The target is an ABM domain-containing protein from Thalassotalea.

Target sequence: MIHRVNQFYAADNQAQSLKEFFQELVDYINNSEGCMGCQLLQDEQDDSHFVILEQWQTKEAHQASLNQYPADKMQAAMPLFGKPPEGDYYTLIKE

Starting nanobody, numbered sequentially along the chain: EVQLVESGGGLVQPGGSLRLSCVGSGRMDDVLFRGWYRQAPGQEPEFLARIDTDGITTYADSVKGRFTISRDLAKSTVYLQMDYLKPEDTAVYYCNAMIQSTLNYAWGQGTQVTVSS

This is the structural model for those sequences.
Amino acid sequence: MIHRVNQFYAADNQAQSLKEFFQELVDYINNSEGCMGCQLLQDEQDDSHFVILEQWQTKEAHQASLNQYPADKMQAAMPLFGKPPEGDYYTLIKE
Amino acid sequence: EVQLVESGGGLVQPGGSLRLSCVGSGRMDDVLFRGWYRQAPGQEPEFLARIDTDGITTYADSVKGRFTISRDLAKSTVYLQMDYLKPEDTAVYYCNAMIQSTLNYAWGQGTQVTVSS
């Protein structure tokens, strides 16, 4: 099992639109082969700040899922981001 | 892995022009789009322009009409033509690429653009 942690910020006045896009993306991820879970979080003090927590069987399963997501939908969402997305893989140390 | 190298930065007078280049190499088939950001000291990175795999371009309002993104697919190169440059355009300019398999950006090392008389 590998964890993926992603951070995102919405562009000005795009927080609601970005949230809706992420709700769809999270549904897609949760139905992907090798996905063990996916949670969408919004910062209580900054509506534009989102975190997505993902649990995958392997890094390869994560990458395959994202490569199969419709590229036109991903490209259409890019104007909604206010900062470059950041994400990394993490191993679980303790529950 | 995707690698990006910028060139074309320098010193230019207000009202002048520069063309930046960004050569890409590696797993370019994993790239959704390529683009340009800039960062002035003490500021957050600012989006400028992007071009997707279909050649569709998007611009920040702050540079629309002055900056033009383009590409040469045979050279794996993306360009930023900057016209009517102002002192406020002084920054380090970065090209980037969105990596589909991770949703991370790959970044170049940056090239300095200085606009002053």
């Amino acid at each position: 099992m590998i964890h993926r942690v992603n951070q995102f910020y919405a562009a000005d006045n795009q927080a609601q639109s970005l949230k809706e896009f992420f709700q769809e993306l999270v549904d897609y991820i949760n139905n992907s082969e090798g996905c063990m879970g996916c949670q969408l979080l919004q910062d209580e003090q900054d509506d534009s700040h989102f975190v997505i927590l993902e649990q995958w069987q392997t890094k390869e399963a994560h990458q395959a899922s994202l490569n199969q997501y419709p590229a036109d939908k991903m490209q259409a969402a890019m104007p909604l981001f206010g900062k470059p997305p950041e994400g990394d893989y993490y191993t679980l140390i303790k529950e | 892995e995707v690698q990006l190298v910028e060139s074309g930065g320098g010193l230019v007078q207000p009202g002048g022009s520069l063309r930046l280049s960004c050569v890409g190499s590696g797993r370019m088939d994993d790239v959704l789009f390529r683009g340009w950001y800039r960062q002035a000291p003490g500021q957050e990175p600012e989006f400028l322009a992007r071009i997707d795999t279909d050649g569709i371009t998007t611009y920040a309002d702050s540079v629309k009409g002055r900056f033009t993104i383009s590409r040469d697919l045979a050279k794996s190169t993306v360009y930023l033509q900057m016209d009517y440059l102002k002192p406020e355009d002084t920054a380090v300019y970065y090209c980037n690429a969105m990596i589909q398999s991770t949703l991370n950006y790959a970044w170049g090392q940056g090239t300095q653009v200085t606009v002053s008389s």

All structures and binding outcomes described here were computed, and none was measured.

## Step 1: Y105R

The predicted interaction between the target and the Y105R variant suffered badly. Tyr105, in the binder's CDR3, had rested against Pro84 and Pro85 in a target loop. Prolines offer a good surface for an aromatic ring and little to a positive charge, which may explain the loss, although the variant could not be placed reliably. The starting sequence remained the working design.

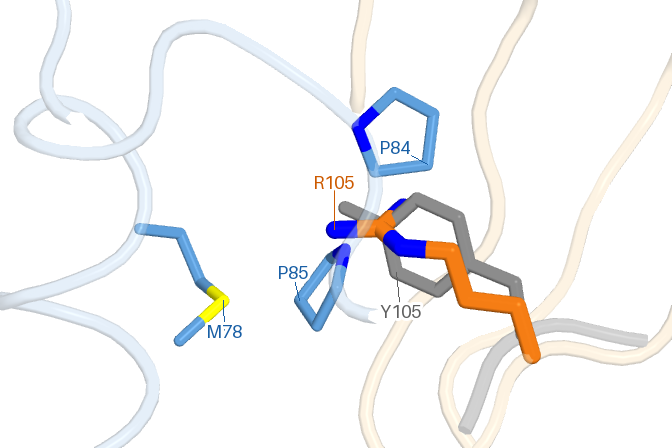
Y105R laid onto the earlier design's pose, with the old side chain in gray, the new one in orange and the target's Met78, Pro84 and Pro85 in blue. Throughout, dashed lines are the polar contacts of just the one model drawn; the text counts only contacts that most of the models share.

## Step 2: S101D

The S101D variant was predicted to lose strength against the working design. The binder's Ser101, also in CDR3, had touched Gln63 on a target helix. Aspartate put a negative charge on a short side chain, but without a dependable model its contacts were unknown. Serine stayed.

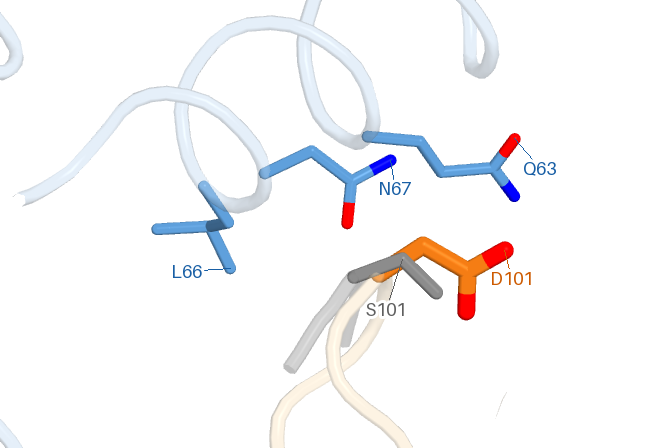
S101D shown with the target's Gln63, Leu66 and Asn67.

## Step 3: S101I

With S101I, the binder's predicted hold on the target loosened. Isoleucine replaced the small hydroxyl side chain beside the target's Gln63 with a branched hydrocarbon, possibly a poor partner for a polar amide. The binding geometry was uncertain, and the swap was dropped.

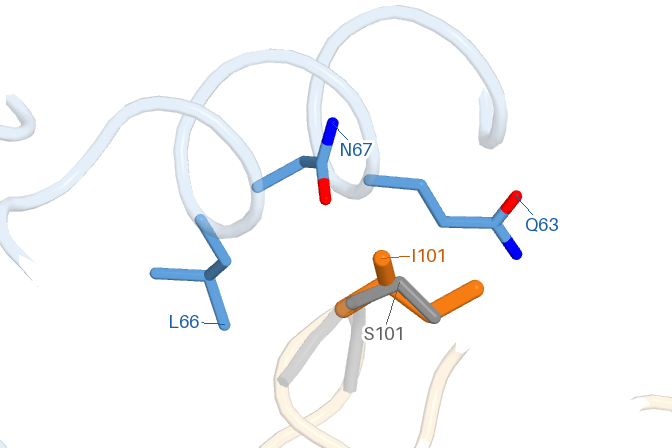
S101I shown with the target's Gln63, Leu66 and Asn67.

## Step 4: S101L

The takeaway for S101L was that predicted binding deteriorated. Leucine branches farther from the backbone than isoleucine, yet it too gave no trustworthy placement and was set aside. Moving the branch did not help, which suggested that hydrophobic character might be the trouble near the target's Gln63.

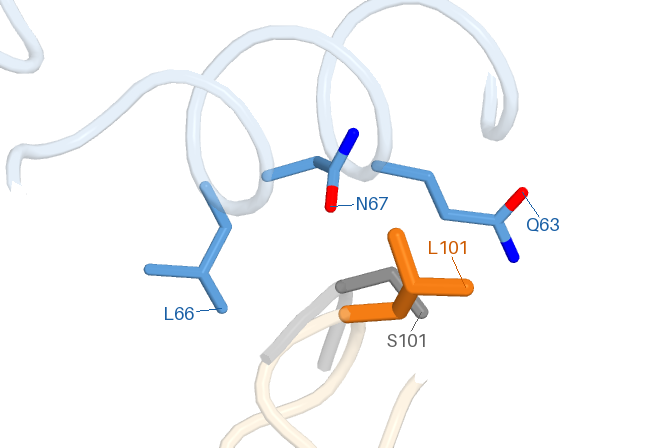
S101L shown with the target's Gln63, Leu66 and Asn67.

## Step 5: L32Y

Following L32Y, the complex showed essentially unchanged predicted binding. In CDR1, Leu32 had lain against the target's helical Ala71 and Met74, with its backbone hydrogen-bonded to Gln75. Tyrosine kept the nonpolar contacts but lost that bond. The binder's Asp52 also left Gln75, and its Gln100 lost hydrogen bonds to the target backbone at Leu66 and Tyr69. The contacts did not explain why these losses cost so little. Leucine was retained.

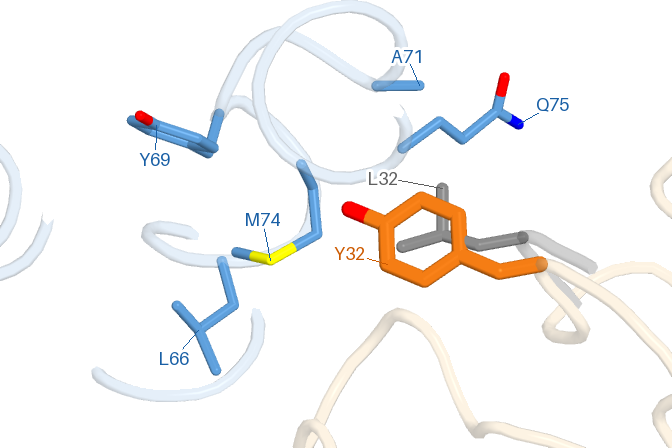
L32Y shown with the target's Leu66, Tyr69, Ala71, Met74 and Gln75.

## Step 6: Y105L

The modelled interaction suffered with Y105L. Leucine offered a nonpolar side chain in place of the ring that had met the target's Pro84 and Pro85, but no convincing arrangement emerged. Hydrophobicity alone was apparently not enough here, and tyrosine stayed.

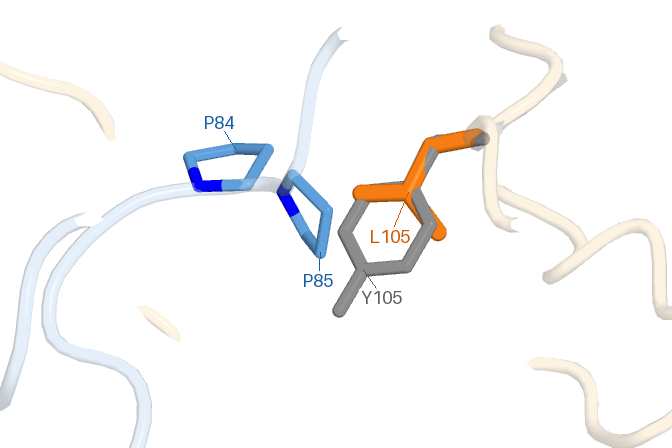
Y105L shown with the target's Pro84 and Pro85.

## Step 7: N104H

The N104H variant bound less strongly than the working design in the prediction. The binder's Asn104, in CDR3, had hydrogen-bonded to Arg4 and to the backbone of Gly87, both on target strands, while sitting against that glycine. A rigid imidazole may have been too bulky so close to the main chain, though the model was too uncertain to show it. The swap was not kept.

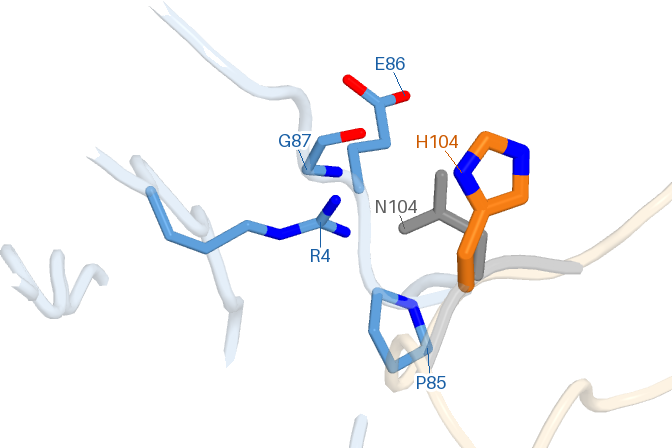
N104H shown with the target's Arg4, Pro85, Glu86 and Gly87.

## Step 8: S101F

The computed effect of S101F was a looser hold on the target. Phenylalanine brought a large nonpolar ring where serine had met the target's Gln63, and its position could not be established. Like the aliphatic side chains, it had no hydrogen bond to offer this polar surface. Serine remained.

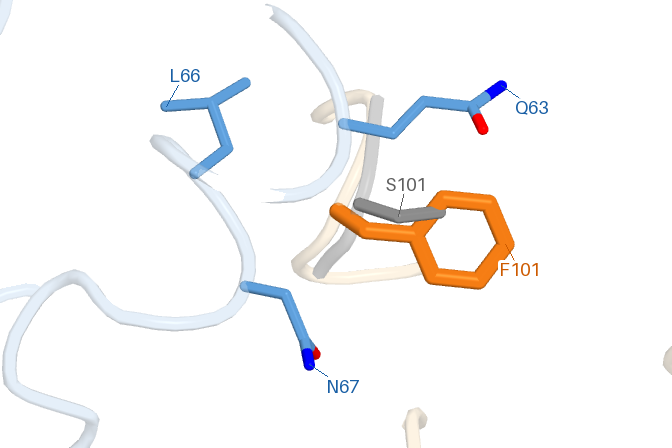
S101F shown with the target's Gln63, Leu66 and Asn67.

## Step 9: S101R

For S101R, predicted binding improved. Arginine kept the contact with the target's Gln63, and the neighbouring binder residue, Thr102, now reached it too. In CDR1, Asp30 met the target's Asn67 and Leu32 settled against Gln75. Meanwhile the binder's Asp52 left Gln75, and its Gln100 lost a hydrogen bond to the Asn67 backbone.

A long, flexible side chain with a positively charged tip plausibly suited this amide-rich helix, although arginine made no hydrogen bond to the target in this model. The variant became the working design.

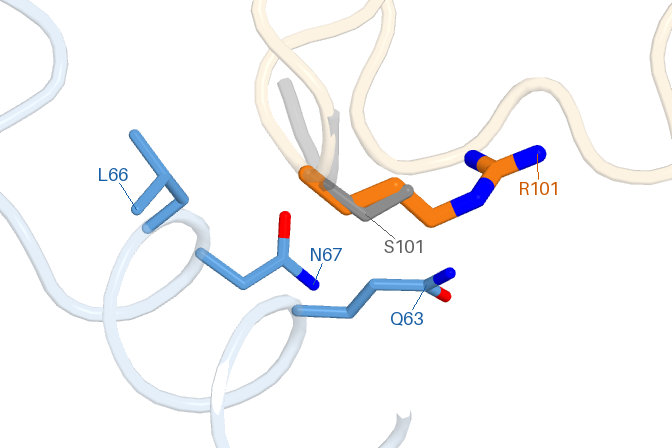
S101R shown with the target's Gln63, Leu66 and Asn67.

## Step 10: R101M

Following R101M, the complex showed severely impaired predicted binding. Methionine preserved much of arginine's reach and flexibility but lacked its charge and hydrogen-bond donors. No reliable structure showed what became of the contact with the target's Gln63, but the comparison suggested that the guanidinium group mattered more than length alone. Arginine stayed.

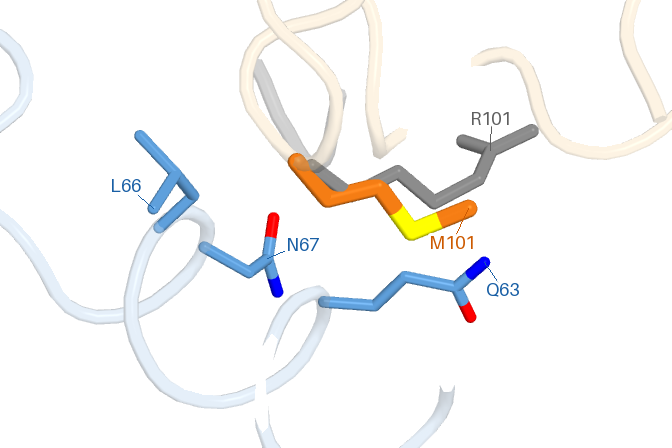
R101M shown with the target's Gln63, Leu66 and Asn67.

## Step 11: T102I

The predicted interaction benefited from T102I. Like threonine, isoleucine at this CDR3 position touched the target's Gln63 and hydrogen-bonded through its backbone to Arg4. The differences lay around it. The binder's Leu103 gained a backbone hydrogen bond to the target's Asn6, Met98 reached Pro85, and Gln100 reached Met74. CDR1 gave ground, with Asp30 leaving Asn67 and Leu32 leaving Ala71 and Gln75.

Isoleucine keeps threonine's beta branch, which favors an extended backbone, while adding nonpolar bulk, so it may have seated CDR3 better against the target's strand. It joined Arg101 in the working design.

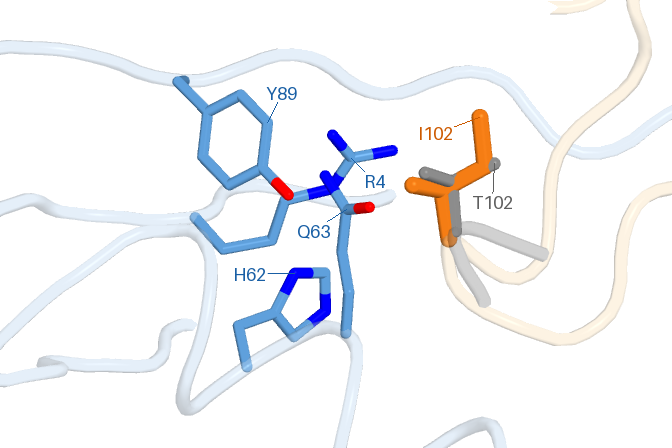
T102I shown with the target's Arg4, His62, Gln63 and Tyr89.

## Step 12: R101S

Returning to serine with R101S was predicted to weaken the interaction relative to the working design. Serine still touched the target's Gln63, and the binder's Leu32 and Thr53 engaged Gln75, the latter through a hydrogen bond. However, the binder's Met98 lost the target's Pro85. Arginine seemed to remain useful alongside Ile102, perhaps by influencing how the whole loop sat, and it was kept.

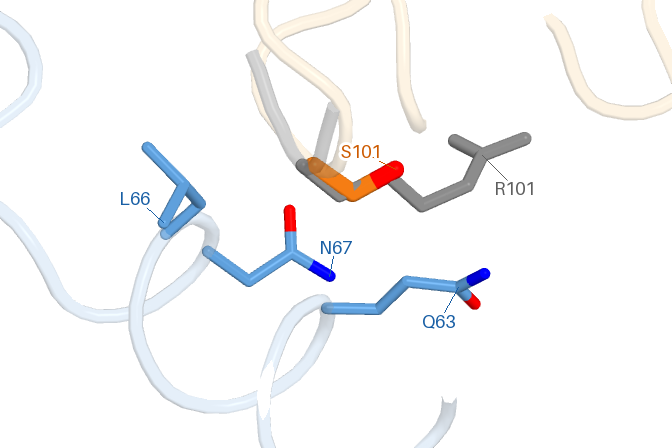
R101S shown with the target's Gln63, Leu66 and Asn67.

## Step 13: Y105R

Made in the design carrying Arg101 and Ile102, Y105R left the predicted hold much looser. Tyrosine had covered the target's Pro84 and Pro85, whereas arginine touched only Pro84. The binder's Arg101 gained a contact with the target's Asn67, which evidently did not compensate. Either the reduced proline coverage or the added positive charge could have been responsible. Tyrosine stayed.

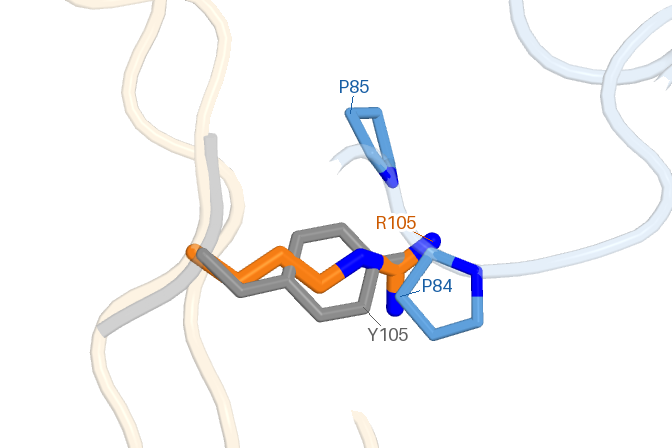
Y105R shown with the target's Pro84 and Pro85.

## Step 14: N104S

The takeaway for N104S was better predicted binding. By this point the binder's Asn104 lay against the target's Glu86 and bonded to the Gly87 backbone, but no longer to Arg4. Serine kept the Glu86 contact, gave up the Gly87 bond and restored a hydrogen bond to Arg4. Further hydrogen bonds appeared from the binder's Arg27 to the target's Asn67, from Arg101 to Gln63, and from the Ile102 backbone to Asn6.

A smaller polar side chain probably let CDR3 settle closer to the strands, consistent with the loss seen for the larger histidine. Ser104 was carried forward.

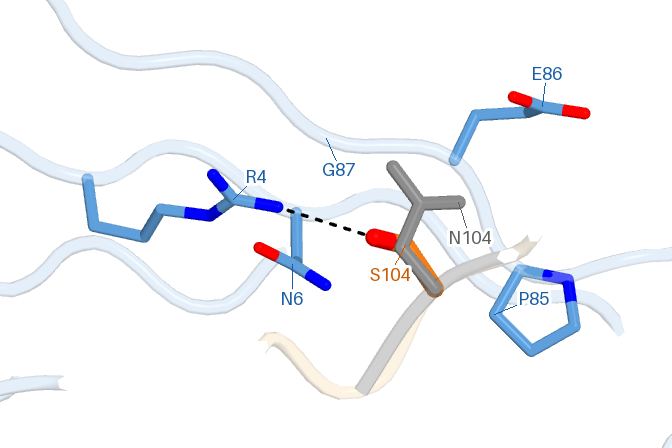
N104S shown with the target's Arg4, Asn6, Pro85, Glu86 and Gly87.

## Step 15: Y105D

After Y105D, predicted binding was about the same. Aspartate kept the contact with the target's Pro84 and the main-chain hydrogen bond that Tyr105 now made with Pro85. It no longer lay against Pro85, and the binder's framework Trp107 lost its hydrogen bond to the target's Glu86.

The ring was therefore dispensable in this design. Since arginine had also lost the Pro85 contact and fared far worse, charge may have distinguished them, although the backgrounds differed and the contacts did not settle the matter. Tyr105 was retained.

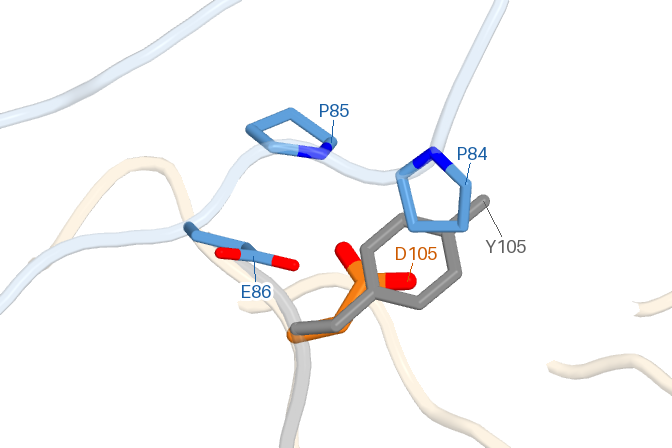
Y105D shown with the target's Pro84, Pro85 and Glu86.

## Step 16: R101S

With Ser104 in place, the computed interaction suffered from R101S. Serine still touched the target's Gln63 and Asn67 but lacked arginine's hydrogen bond to Gln63. The binder also lost the Arg27 bond to the target's Asn67, the Ile102 backbone bond to Asn6, and the Met98 contact with Pro85, while Ser104 gained a bond to the Gly87 backbone. Arginine appeared to support contacts well beyond its own, and it stayed.

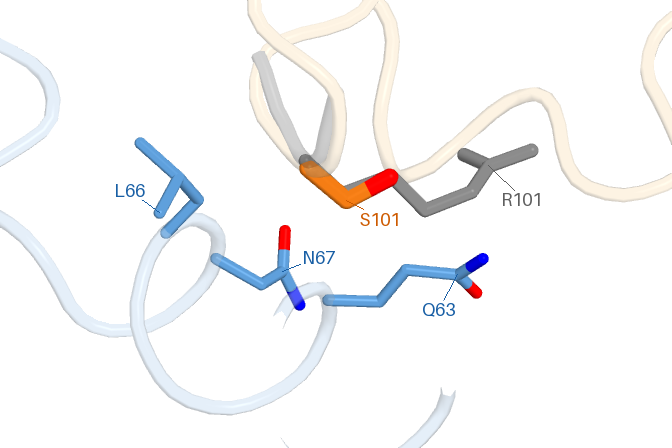
R101S shown with the target's Gln63, Leu66 and Asn67.

## The final design

The best design carried S101R, T102I and N104S. It was predicted to bind far better than the starting nanobody, with moderate confidence in the modelled interface.

Final sequence: EVQLVESGGGLVQPGGSLRLSCVGSGRMDDVLFRGWYRQAPGQEPEFLARIDTDGITTYADSVKGRFTISRDLAKSTVYLQMDYLKPEDTAVYYCNAMIQRILSYAWGQGTQVTVSS

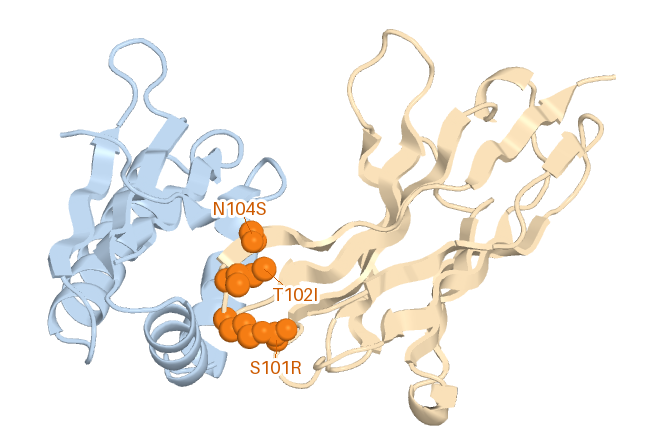
The whole final complex, with the target in pale blue, the binder in pale orange and the side chains that differ from the start as orange spheres.

## What this target wants

The predictions favored an interface carried mainly by the binder's CDR3. At position 101 they preferred arginine, facing the target's Gln63 and Asn67. At 102 they preferred isoleucine to threonine, with its side chain against His62 and Gln63 and its backbone bonded to Arg4 and Asn6. At 104 a small, polar serine, bonding to Arg4, did best. Position 105 accepted tyrosine against Pro84 and Pro85, or aspartate in the final background.

Around these, the binder's Leu32, Phe33, Met98 and Leu103 covered the nonpolar patch formed by the target's Phe8, Met74 and Met78. Framework Tyr37 and Trp107 met Pro84, and Gln100 bonded to the backbone of Leu66 and Tyr69. Of these supporting positions only 32 was varied, and it tolerated tyrosine.

The predictions argued against hydrophobic side chains, aspartate or a return to serine at 101, against histidine at 104, and against leucine or especially arginine at 105.